A binder for this site on the RNA polymerase sigma subunit from Bacillota had to cover aliphatic and aromatic side chains on several helices while accommodating the acidic and basic groups among them. Burying nonpolar surface is generally favorable, but taking water away from a charge is costly unless a polar partner replaces it.

Target sequence: MKLVDDDKIIELFFERSEQGIRELDRKYGKTCYALSYNILNNRQDAEECVNDAYLGAWNAIPPTKPKPLLSYIVKIVRNISLKTYWAKKATKRGGLYTVALEEIEACIADSKNVEDEMEVKELARTIEKFLDTMTPENRVIFMRRYWFSDSYKDIAEFVGLSEKSVSVRLSRIRQKMKQYLIEREVFA

Starting design, a 66-residue minibinder with two helices: NFEDMSEEERERDRRQDRALVRLFRAMSRLISLFEYLKAQGLGNSPEGQRAFRRLKFVMRAIAGVL

All structures and outcomes here came from computation, not from measurements of binding. Each candidate was made from, and compared with, the best design at that point, called the parent sequence.

The first swap, M59F, altered a helix 2 methionine that lay against target Val120, Leu123 and Ala124. Predicted affinity was about the same, and methionine stayed. The ring gave up Ala124 and reached target Ile104 and Ile127, apparently an even trade of nonpolar contacts.

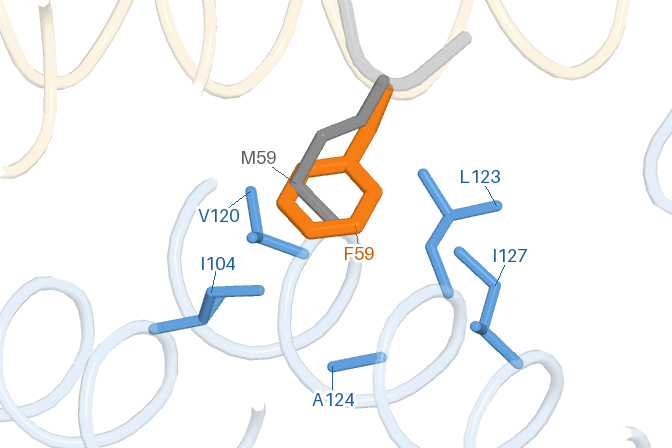
M59F, with the old side chain in gray, the new one in orange, and target Ile104, Val120, Leu123, Ala124 and Ile127 in blue. These views use one predicted model apiece and draw its polar contacts as dashes; the discussion ignores those that don't recur across predictions.

In helix 1, Q16S shortened a glutamine that rested on target Arg174 and hydrogen-bonded to it. Computed binding held level, and the swap was not kept. Serine only grazed the arginine, but binder Asp13 and Asp17 also engaged that residue, which may have made the glutamine dispensable.

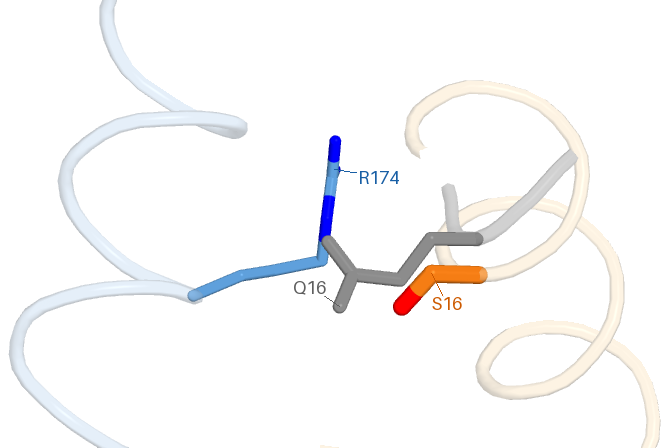
Q16S beside target Arg174.

N44G removed a side chain in the binder's connecting loop that touched target Lys112. The candidate ranked alongside the parent sequence and did not replace it. Glycine hardly reached Lys112, while the binder shifted and its Arg60 met target Phe187, possibly offsetting the loss.

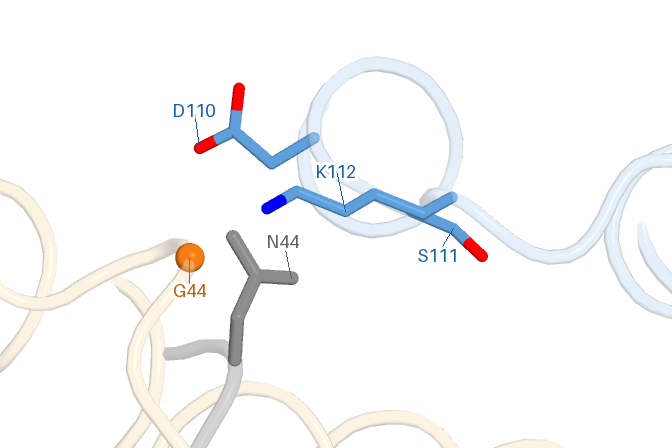
N44G with target Asp110, Ser111 and Lys112.

Binder Phe24, nestled among target Phe142, Tyr146 and Trp147, was changed by F24M. The modelled interface neither improved nor deteriorated, so phenylalanine remained. Methionine met the same rings in a shifted pose, suggesting that nonpolar bulk mattered more here than aromaticity.

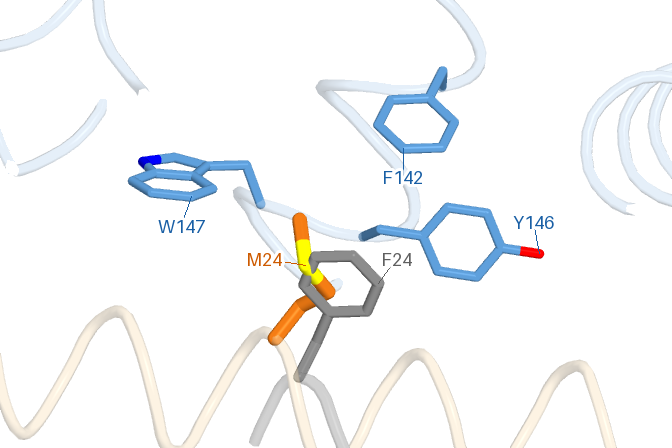
F24M among target Phe142, Tyr146 and Trp147.

E35K reversed the charge of a helix 1 residue that only brushed target Ala106 and Cys107. Predicted affinity was higher, and this candidate became the parent sequence. Lysine formed a salt bridge with target Glu103 and leaned on Cys107, while binder Ile31 gained contact with target Trp147. Placing a positive charge near Glu103, where a negative one had been, was the likely benefit.

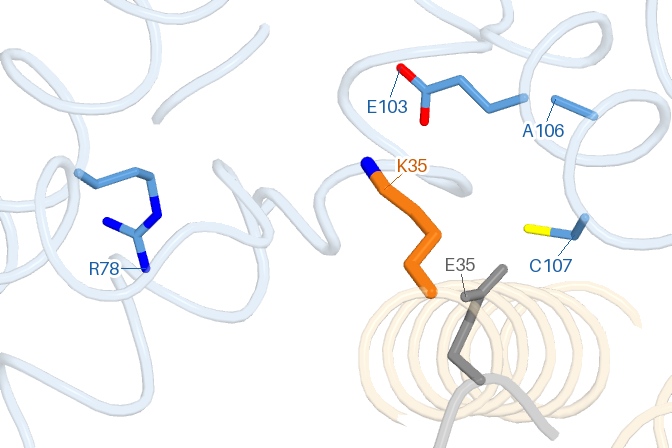
E35K with target Arg78, Glu103, Ala106 and Cys107.

Near the end of helix 2, G64E replaced a glycine in marginal contact with target Phe187. Computed binding scarcely moved, and the swap was dropped. Glutamate engaged Phe187 no more closely, so the position seemed peripheral. Binder Ile31, Phe52 and Lys56 lost packing against target Trp147, Glu117 and Glu119, respectively, at no evident cost.

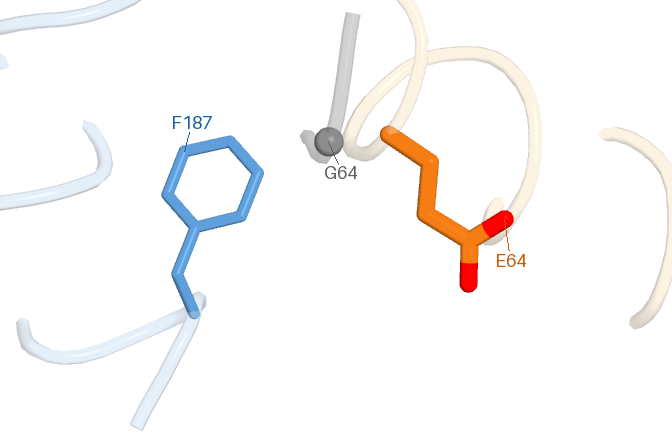
G64E beside target Phe187.

S28K lengthened a helix 1 serine that had no consistent partner on the target. The modelled interface improved, and the swap joined E35K in the parent sequence. Lysine lay along target Trp147 and hydrogen-bonded to its backbone, probably because it was long enough to carry a donor to a carbonyl beyond serine's reach. Binder Met59 also gained contact with target Ile104, while binder Ile31 left Trp147.

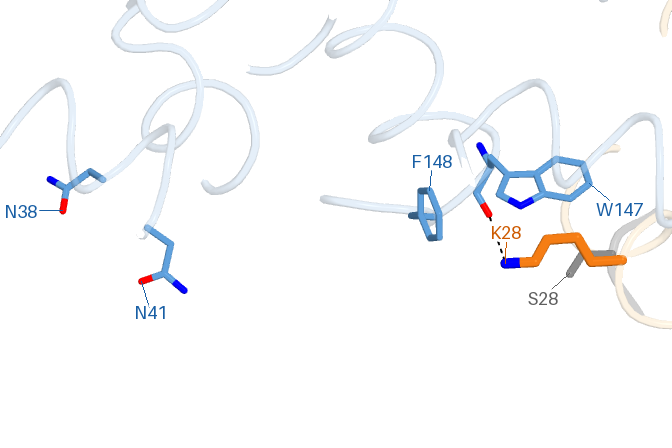
S28K with target Asn38, Asn41, Trp147 and Phe148.

I31V trimmed a helix 1 isoleucine that contacted target Glu103 and Ile104. With predicted affinity essentially unchanged, isoleucine was retained. Valine kept only the Ile104 contact, which suggested that this nonpolar pairing was sufficient.

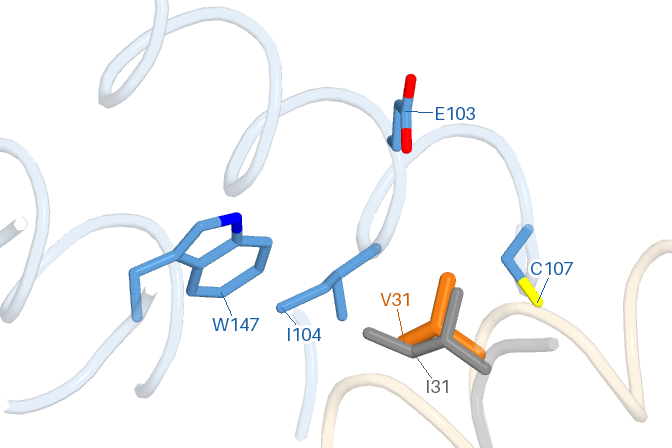
I31V with target Glu103, Ile104, Cys107 and Trp147.

K28Y put an aromatic ring in place of the binder lysine that engaged target Trp147 and its backbone. Computed binding went down, and lysine stayed. Tyrosine touched target Leu96 and Trp147 but lacked the backbone hydrogen bond, which added packing apparently could not replace. A salt bridge from binder Lys38 to target Asp110 also disappeared, as did the contact of binder Met59 with target Ile104.

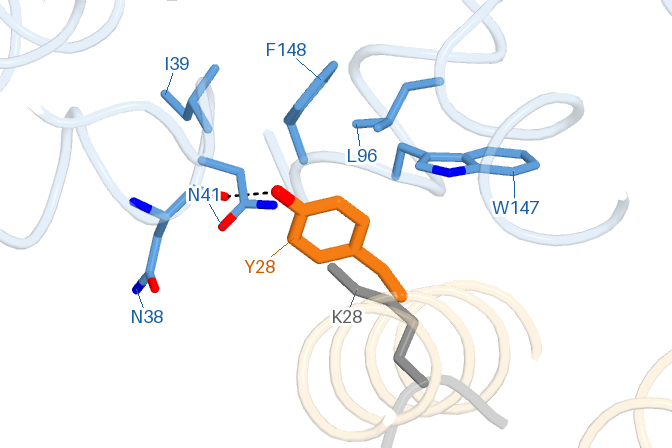
K28Y with target Asn38, Leu96, Trp147 and Phe148.

In the binder loop, N44Q extended the asparagine beside target Lys112. This swap was expected to leave affinity much as it was and was not adopted. Glutamine instead met target Asp110 and hydrogen-bonded to its backbone. Together with the glycine result, this implied that the side chain here contributed little.

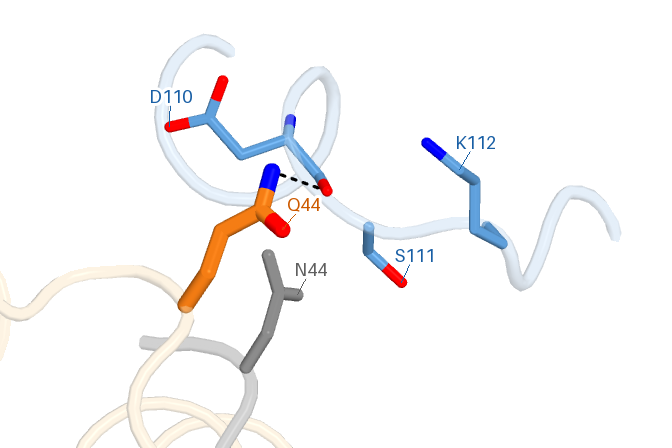
N44Q with target Asp110, Ser111 and Lys112.

D17M replaced a helix 1 aspartate that formed salt bridges with target Arg145 and Arg174 and hydrogen bonds with target Tyr146 and Tyr152. Predicted affinity was far lower, and the swap was rejected. The binder could no longer be placed reliably, so no new contacts could be assigned. Methionine, uncharged and a poor hydrogen-bond acceptor, presumably left this polar cluster unsatisfied.

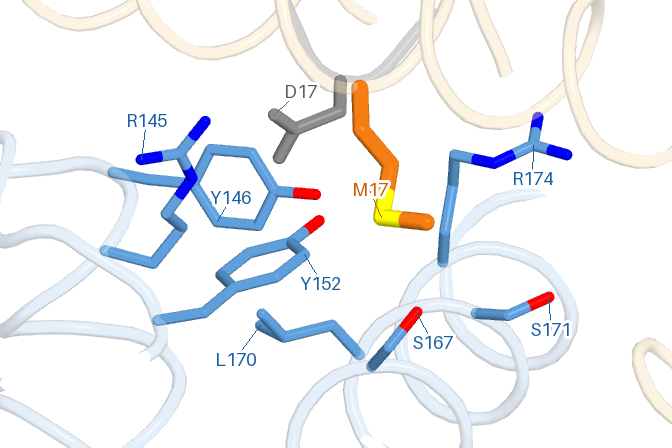
D17M with target Arg145, Tyr146, Tyr152 and Arg174.

K56L neutralized a helix 2 lysine that touched target Val120 and formed salt bridges with target Asp116 and Glu119. Computed binding was comparable, leaving the parent sequence in place. Leucine fitted against the same residues, so its packing may have compensated for salt bridges that, near solvent, often add little.

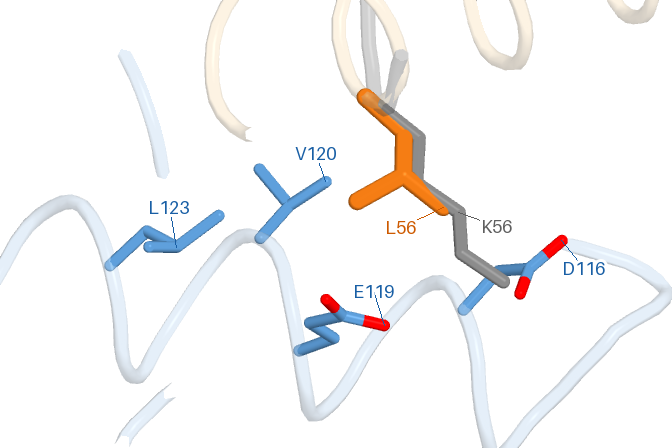
K56L with target Asp116, Glu119, Val120 and Leu123.

K28R exchanged the binder lysine on target Trp147 for another basic residue. No clear difference in predicted affinity followed, and lysine was kept. Arginine contacted target Asn38, Trp147 and Phe148 and moved the hydrogen bond to the Asn38 backbone, while binder Lys38 lost its salt bridge to target Asp110. A long, cationic donor able to reach the target backbone seemed to be what separated lysine and arginine from serine and tyrosine.

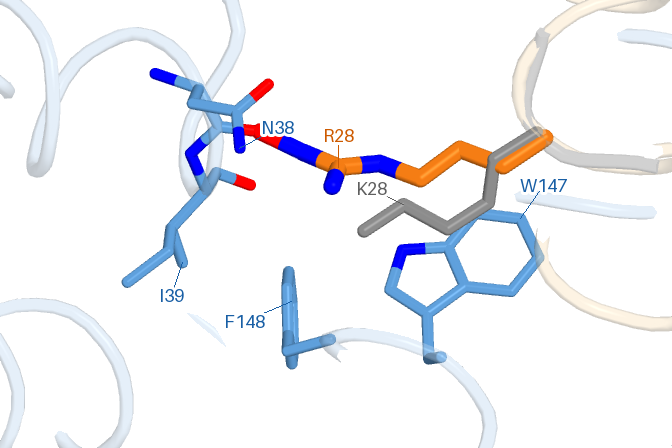
K28R, with the old binder laid onto the new pose, beside target Asn38, Ile39, Trp147 and Phe148.

L55V shortened a helix 2 leucine that made no persistent contact with the target. The modelled interface deteriorated, and leucine remained. Valine made none either, so the contacts did not explain the result. Its lower helix propensity, or poorer packing within the binder, may have been responsible.

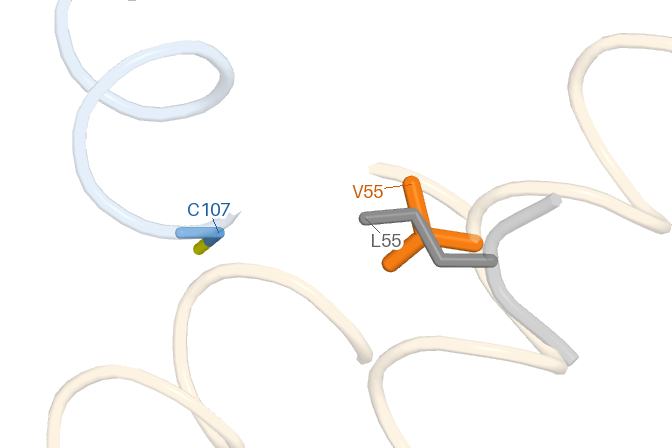
L55V with target Cys107.

K38G removed a helix 1 side chain that hydrogen-bonded to the backbone of target Ala106 and paired with target Asp110. The swap was expected to reduce affinity and was discarded. Glycine found no lasting partner, binder Ile31 lost target Glu103, and binder Met59 lost target Ile104 and Val120. Both the missing polar contacts and a more flexible helix could have contributed.

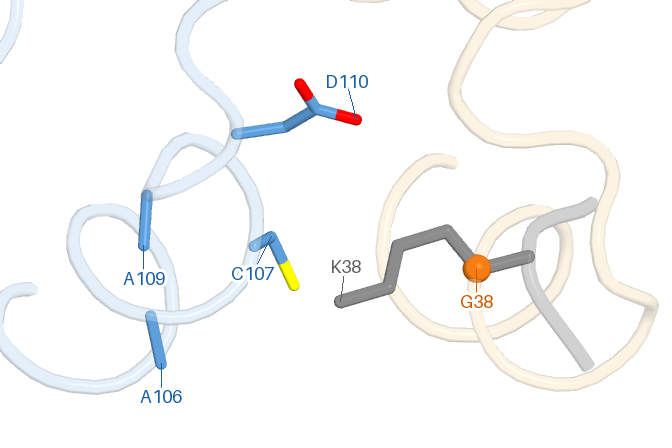
K38G with target Ala106, Cys107, Ala109 and Asp110.

F52I replaced a helix 2 ring that sat against target Ile108, Asp116 and Val120. Computed binding went up, and the swap was carried forward. Isoleucine contacted target Asp116 and Glu117, and binder Leu55 now reached Val120. The smaller side chain may have let the helix settle more favorably, although binder Lys38 lost its salt bridge to target Asp110 and binder Met59 left target Ile104.

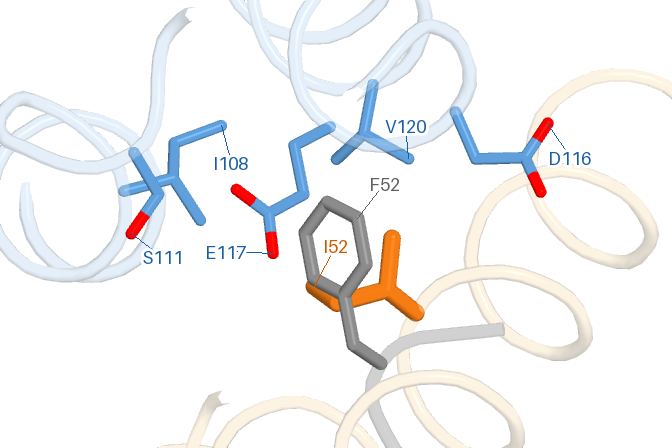
F52I with target Ile108, Asp116, Glu117 and Val120.

The best design combined E35K, S28K and F52I. Its interface was modelled with confidence, and its predicted affinity was far higher than that of the starting design.

Final sequence: NFEDMSEEERERDRRQDRALVRLFRAMKRLISLFKYLKAQGLGNSPEGQRAIRRLKFVMRAIAGVL

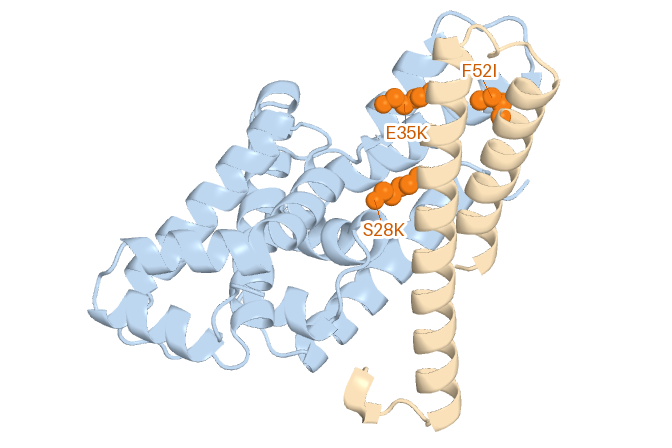
The final complex, with the target in pale blue, the binder in pale orange, and the side chains changed by S28K, E35K and F52I as orange spheres.

For this target, the predictions favored above all keeping binder Asp17, whose carboxylate engaged target Arg145, Arg174, Tyr146 and Tyr152. Further along helix 1, they favored long, basic side chains: lysine or arginine at 28 to reach the target backbone near Trp147, lysine at 35 opposite target Glu103, and lysine at 38 by the backbone of target Ala106 and Cys107. On helix 2, isoleucine was preferred to phenylalanine at 52, and leucine to valine at 55.

The nonpolar contacts allowed some latitude, with phenylalanine or methionine serving at binder position 24 against the target's aromatic cluster and at 59 against its aliphatic patch, and isoleucine or valine at 31. Binder positions 16, 44, 56 and 64 were indifferent to the swaps tried. The predictions argued against tyrosine at binder position 28, glycine at 38, valine at 55 and, most strongly, trading the charge at 17 for a nonpolar side chain.